# Side-chain replacements in a minibinder against a carboxymuconolactone decarboxylase family protein

Target sequence: MSRLSGRGAGNRSVAWSYGDLYVRPELARRDRELMCLGVLTALGDTGAQLEVHVNGALNAGLTPSEIVEALLQAVVYCGVPRAVNATLVAKKVFAERNLLPVRPTPAG

Starting binder sequence: SDDDEEEELALELKIGVIRAILYALLASPEFKSKEEVAKRMPDPAKMLEKVKGNREELEKVKKEYEEFMEEVDEEAEQ

The two are predicted to dock like this:
């Protein structure tokens, strides 16, 4: 069950926290979204926030394969189960946007 | 050393297996869990045995996982 589902707590946090950070020039929005995806994946049980930030990453111009590679990167620190769970959240978002299948680029 | 090289190739294989799992989950509606992917993918233990610290064998095994991912993609489109 998402800890931030429902209108009150999640909406309040998003309104003032995310807007102020995402306009700061030292780090681009897409890079901020990648960092958020890594943190949320590693924390675990963050499906609602992951869904928001997968959408945010796509809106910032990240491709589905770039998002998957970020989740793969997180495996090094948080293990396979958390990366799989995050990938299933991403799958839902990609399906809603007609972005499936996600094809890997050649390794390297 | 040979032990260091073998360990490095084994790690590279492990990353390739995990990558194949993630992409397979994203390719097919039939995959709802890692376990369902594992039933269809080339067996990682057998692939590790085939590699045996040999770079050329590792590259062949990586191609087997690429072919698995392509097969899953094609089935999902039908």

The target was a carboxymuconolactone decarboxylase family protein from the Terrabacteria group. Its site combined a largely hydrophobic helical surface, including Val68, Leu72, Val75, Val80 and Val84, with the charged residues Glu69 and Lys91 and a loop running from Leu100 to Thr105. The 78-residue binder faced it mainly with helix 1.

All structures and binding effects described here were computed rather than measured, and may be mistaken. Each candidate was made from the best design so far, the incumbent, and compared with it.

## Leucine 22 to tyrosine

Changing leucine 22 to tyrosine was predicted to be severely damaging. From helix 1, the leucine had rested against target Leu72, Val84 and Thr87, whereas the candidate could not be placed reliably. A rigid ring with a polar hydroxyl probably fitted this mostly nonpolar surface poorly.

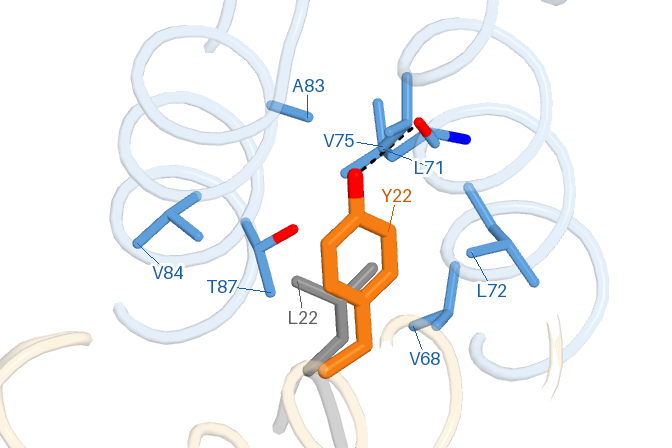
Leucine 22 to tyrosine near target Leu72, Val84 and Thr87, with the old side chain in gray, the new one in orange and target residues in blue. Throughout, dashed lines are the polar contacts of just the one model drawn; some don't hold up in repeat predictions, and the text doesn't count them.

## Tyrosine 23 to isoleucine

The replacement of tyrosine 23 to isoleucine was expected to hurt greatly. This helix 1 tyrosine had touched target Val68, Val102, Arg103 and Pro104 and hydrogen-bonded to target Glu69. No dependable binding arrangement emerged with isoleucine, which lacks both the hydroxyl and, presumably, the reach to span the target's helix and loop.

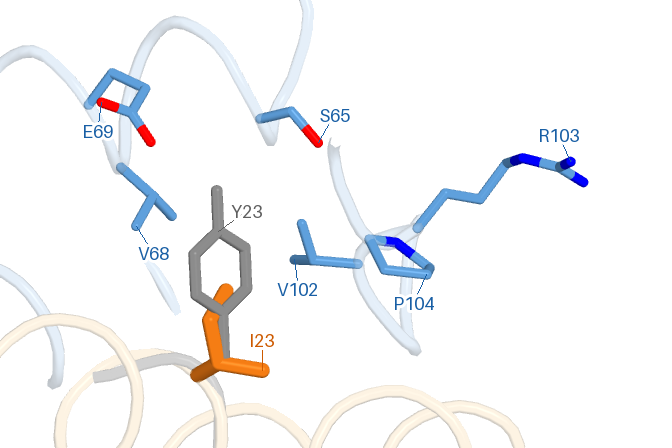
Tyrosine 23 to isoleucine, with target Val68, Glu69 and Val102 through Pro104.

## Aspartate 73 to phenylalanine

In helix 4, aspartate 73 to phenylalanine was predicted to be advantageous, and the candidate became the incumbent. The aspartate had formed a salt bridge with target Arg103. Phenylalanine gave that up but lay against both Arg103 and the neighboring Pro104. Aromatic rings pack well against proline and arginine, which may have been worth more than the ion pair.

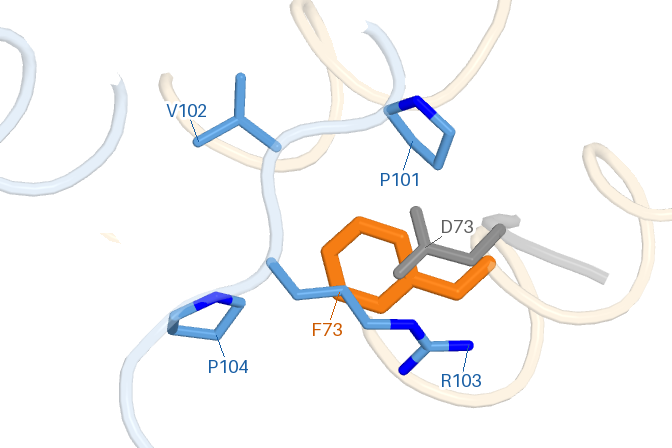
Aspartate 73 to phenylalanine beside target Pro101 through Pro104.

## Leucine 26 to serine and lysine 34 to methionine

Together, leucine 26 to serine and lysine 34 to methionine were expected to hurt badly. Binder Leu26, in helix 1, had nestled among target Val68, Thr87, Lys91, Phe94, Leu100 and Val102, while binder Lys34, in helix 2, had met target Val84. The candidate's position on the target was uncertain. A small polar serine would plausibly leave the hydrophobic pocket unfilled, although the two effects could not be separated.

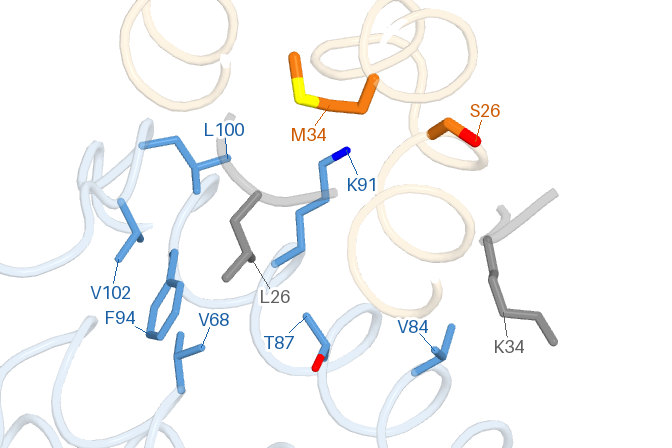
Leucine 26 to serine and lysine 34 to methionine, overlaid on the incumbent's pose, with target Val68, Val84, Lys91 and Phe94.

## Leucine 22 to methionine and glutamate 77 to lysine

Pairing leucine 22 to methionine with glutamate 77 to lysine was expected to help, and both were carried forward. Methionine kept target Leu72 and Thr87 and exchanged Val84 for Val68 and Leu71, perhaps because its flexible chain could settle where tyrosine could not. In helix 4, the lysine turned a salt bridge with target Arg103 into a close approach of like charges.

Elsewhere, binder Arg19 gained a hydrogen bond to the backbone of target Thr105 and binder Met69 reached target Pro104, while binder Leu26 lost target Leu100. Neither replacement could be credited alone.

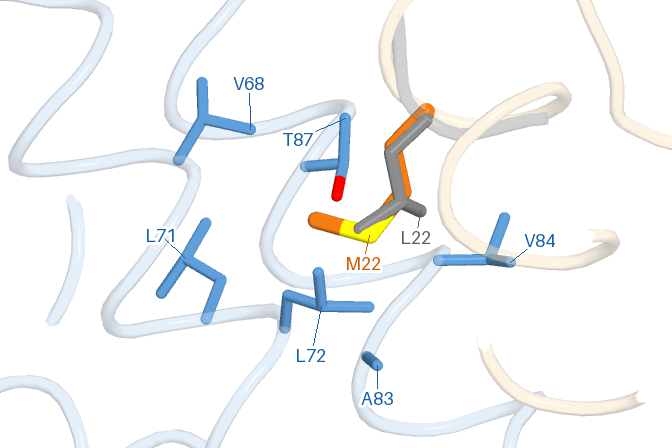
Leucine 22 to methionine among target Val68, Leu71, Leu72 and Thr87.

## Arginine 19 to tyrosine and phenylalanine 73 to glutamate

The candidate carrying arginine 19 to tyrosine and phenylalanine 73 to glutamate was predicted to suffer severe damage. In helix 1, tyrosine retained target Leu72 and reached Pro104, but forfeited the arginine's salt bridge to target Glu69 and hydrogen bond to Thr105. The incumbent's Phe73 had covered target Pro101 through Pro104, whereas glutamate only grazed Pro104. Binder Ile15 also lost target Leu72. Either replacement could have been responsible.

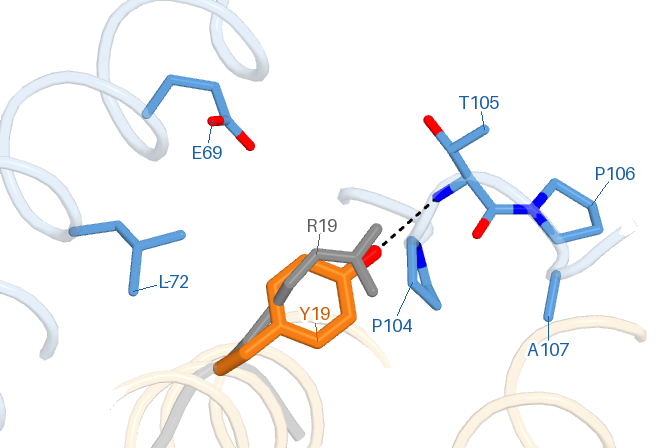
Arginine 19 to tyrosine, with target Glu69, Leu72, Pro104 and Thr105.

## Alanine 27 to glutamate and glutamate 70 to histidine

Combining alanine 27 to glutamate with glutamate 70 to histidine was expected to hurt greatly. The helix 1 alanine had only brushed target Pro101 and Val102, and its successor formed a salt bridge with target Arg103. In helix 4, histidine gave up the glutamate's bridge to that same arginine and made no lasting contact. Binder Phe73 also lost target Pro101 and Val102, suggesting that the relocated ion pair came at the expense of loop packing.

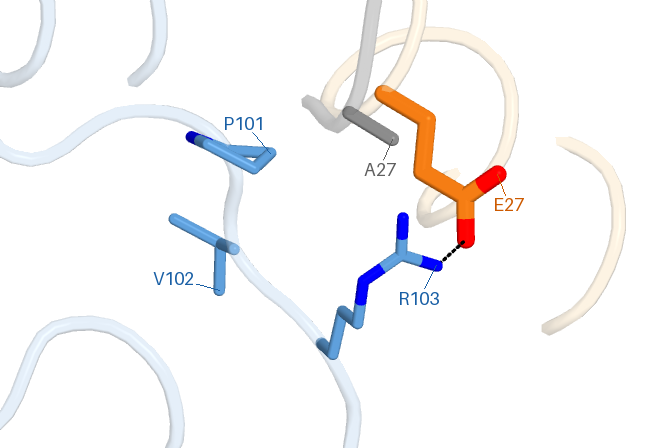
Alanine 27 to glutamate beside target Pro101, Val102 and Arg103.

## Isoleucine 18 to alanine

Isoleucine 18 to alanine was predicted to be advantageous and gave the next incumbent. The smaller helix 1 residue kept target Val75 and Val80 but no longer reached Leu72. Binder Lys14, Ile21 and Leu26 gained contact with target Val80, Val84 and Leu100, respectively, although binder Met22 lost target Val68. Removing bulk may have let the whole helix seat more snugly.

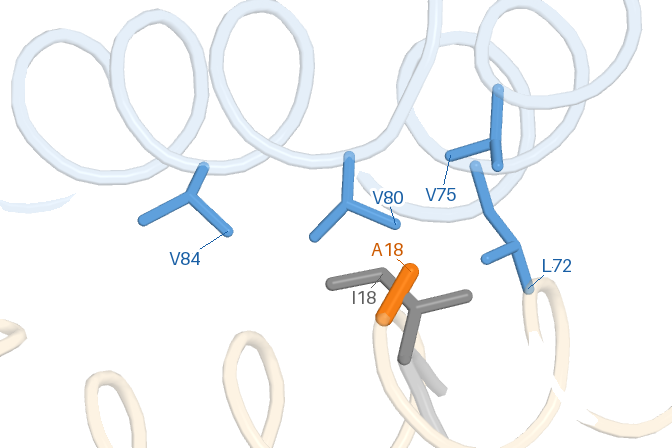
Isoleucine 18 to alanine, with target Leu72, Val75, Val80 and Val84.

## Phenylalanine 73 to leucine

Changing phenylalanine 73 to leucine was expected to hurt. Leucine stayed against target Arg103 and Pro104 but lost Pro101 and Val102. Binder Glu70 gained a salt bridge to target Arg103, and binder Lys34 lost a hydrogen bond to target Asn85. The loop appeared to favor a broad ring over a smaller hydrophobic group.

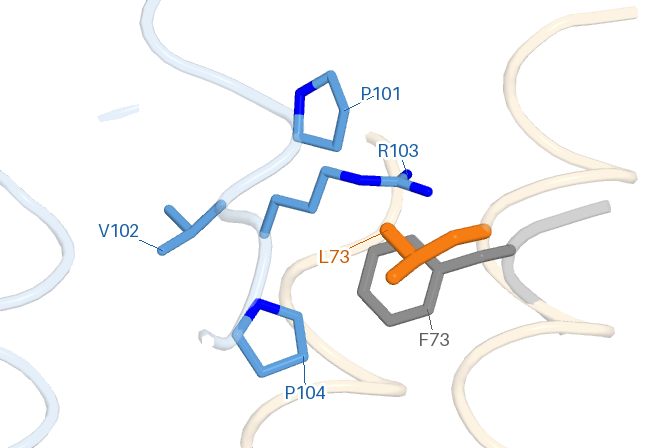
Phenylalanine 73 to leucine alongside target Pro101 through Pro104.

## Methionine 22 to glutamate and leucine 26 to glutamate

Methionine 22 to glutamate, made with leucine 26 to glutamate, was predicted to be highly damaging. The methionine had contacted target Leu71, Leu72 and Thr87, and the leucine had filled the pocket by target Val68 and Phe94. No trustworthy complex was obtained, probably because burying carboxylates on such nonpolar surfaces strips them of water with little in return.

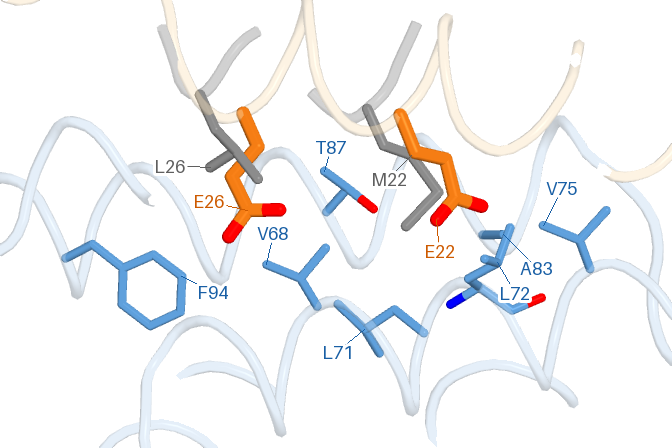
Methionine 22 to glutamate and leucine 26 to glutamate, with target Val68, Leu71, Leu72, Thr87 and Phe94.

## Isoleucine 21 to tyrosine

Isoleucine 21 to tyrosine was predicted to be tolerated, with no clear gain, so the incumbent stayed. Both side chains leaned from helix 1 onto target Val84. This position seemed to have room for a ring but to offer it no further partner.

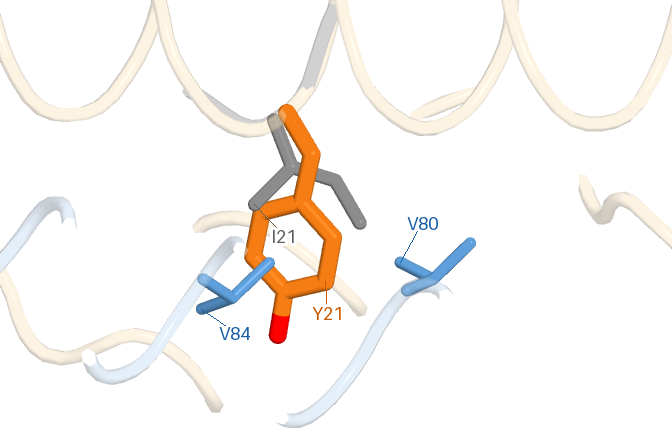
Isoleucine 21 to tyrosine near target Val80 and Val84.

## Leucine 25 to arginine and phenylalanine 31 to glycine

Leucine 25 to arginine and phenylalanine 31 to glycine were jointly expected to hurt. In helix 1, arginine preserved the contact with target Leu88 and the backbone hydrogen bond to target Lys91, but brought a positive charge near that lysine. In the binder's loop, glycine lost the phenylalanine's backbone hydrogen bond to the same lysine. Binder Met22 gained target Val84, while binder Lys34 lost target Val84 and Asn85. Repulsion, a looser loop or both may have contributed.

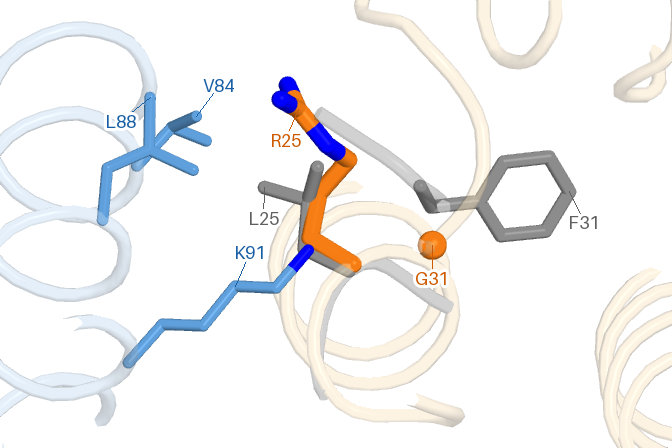
Leucine 25 to arginine and phenylalanine 31 to glycine, with target Val84, Leu88 and Lys91.

## Tyrosine 23 to glutamate and leucine 26 to methionine

Severe damage was predicted for tyrosine 23 to glutamate combined with leucine 26 to methionine. Of the tyrosine's target partners, glutamate kept only Pro104, and the hydrogen bond to Glu69 disappeared. Methionine preserved most of the leucine's contacts, trading target Leu100 for Ala90. Removal of the tyrosine seemed the likelier cause, given the earlier isoleucine result, but this candidate did not isolate it.

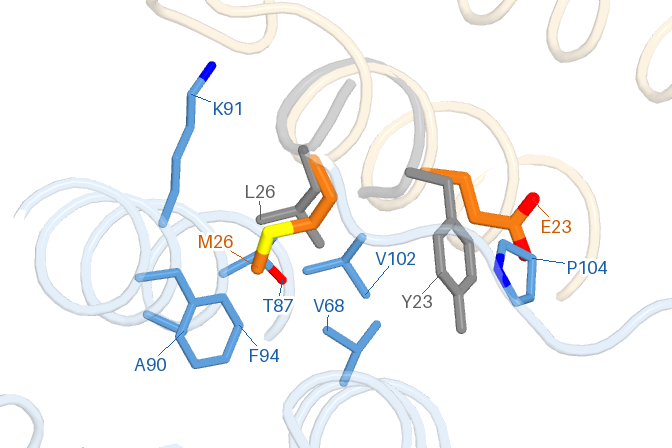
Tyrosine 23 to glutamate and leucine 26 to methionine, with target Val68, Ala90, Phe94, Val102 and Pro104.

## Serine 28 to glutamate and phenylalanine 31 to glutamine

Serine 28 to glutamate with phenylalanine 31 to glutamine was expected to make little difference, and neither was retained. Both original loop residues had hydrogen-bonded through their backbones to target Lys91. Glutamate kept its bond, while glutamine made no persistent contact, so the interaction at position 31 appeared dispensable in this setting.

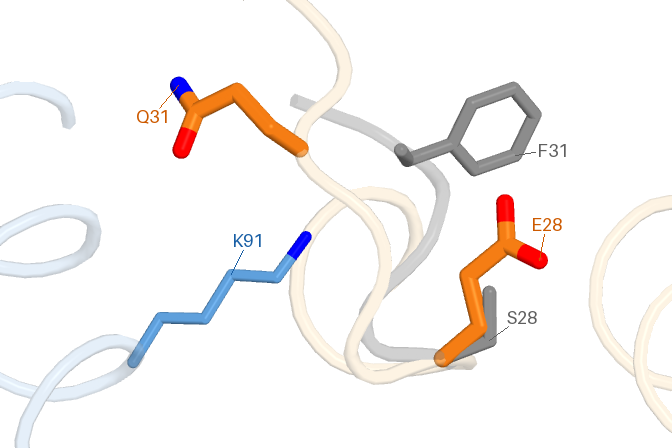
Serine 28 to glutamate and phenylalanine 31 to glutamine around target Lys91.

## Isoleucine 15 to tyrosine

In helix 1, isoleucine 15 to tyrosine was predicted to be damaging. Either residue touched target Leu72, so the local contacts did not explain the result. Farther away, binder Pro29 lost target Leu100 and binder Lys34 lost target Val84 and Asn85, possibly because the larger ring shifted the binder.

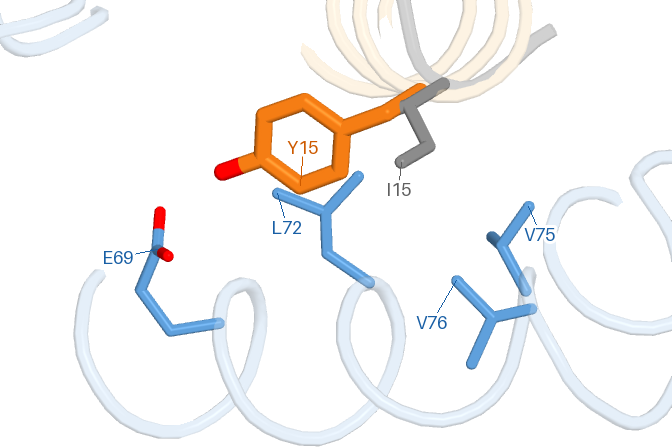
Isoleucine 15 to tyrosine, with target Glu69, Leu72, Val75 and Val76.

## Alanine 18 to tryptophan

Changing alanine 18 to tryptophan was expected to hurt greatly. Tryptophan still met target Val75 and Val80, but binder Lys14, Ile21 and Pro29 parted from target Val80, Val84 and Leu100, respectively. Contacts gained by binder Met22 and Glu70 apparently did not compensate. As with isoleucine, bulk here probably propped the helix away from the surface.

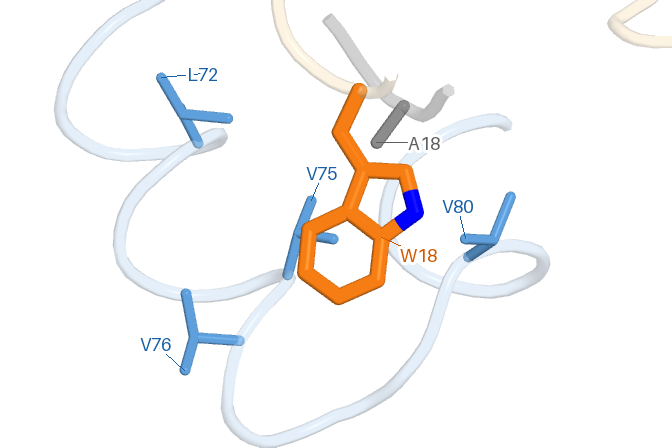
Alanine 18 to tryptophan, with target Leu72, Val75, Val76 and Val80.

## The final design

The best design of the series carried isoleucine 18 to alanine, leucine 22 to methionine, aspartate 73 to phenylalanine and glutamate 77 to lysine. Together these were predicted to be highly advantageous relative to the start, and the interface was modelled with confidence.

Final binder sequence: SDDDEEEELALELKIGVARAIMYALLASPEFKSKEEVAKRMPDPAKMLEKVKGNREELEKVKKEYEEFMEEVFEEAKQ

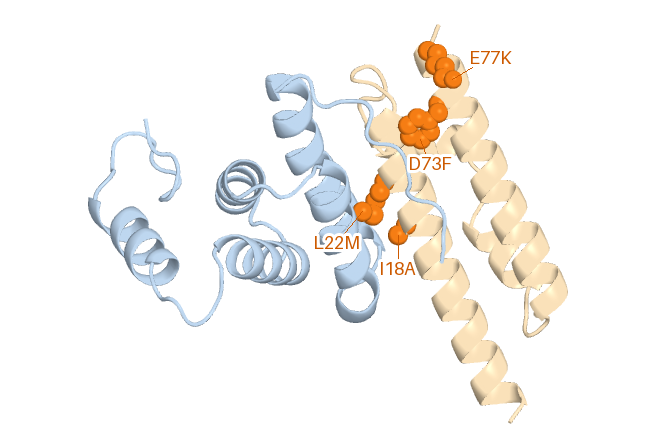
The final complex, with the target in pale blue, the binder in pale orange and side chains that differ from the start as orange spheres.

## What this target wants from a binder

The predictions favored an interface carried by binder positions 22, 23 and 26: a flexible hydrophobic chain such as methionine at 22, a tyrosine at 23 linking target Glu69 with the target loop, and a leucine at 26 in the pocket by target Phe94. They also favored a small residue at binder position 18 and an aromatic ring at 73, against target Pro101 through Pro104. Binder positions 21, 28 and 31 allowed some variation, and the value of Lys77 alone remained unknown.

The predictions argued against bulk at binder position 18, tyrosine at 15 or 22, and loss of the ring at 23 or 73. Paired replacements further suggested avoiding glutamate at 22, serine or glutamate at 26, and arginine at 25 together with glycine at 31. Overall, well-fitted nonpolar packing appeared to count for more than salt bridges to target Arg103.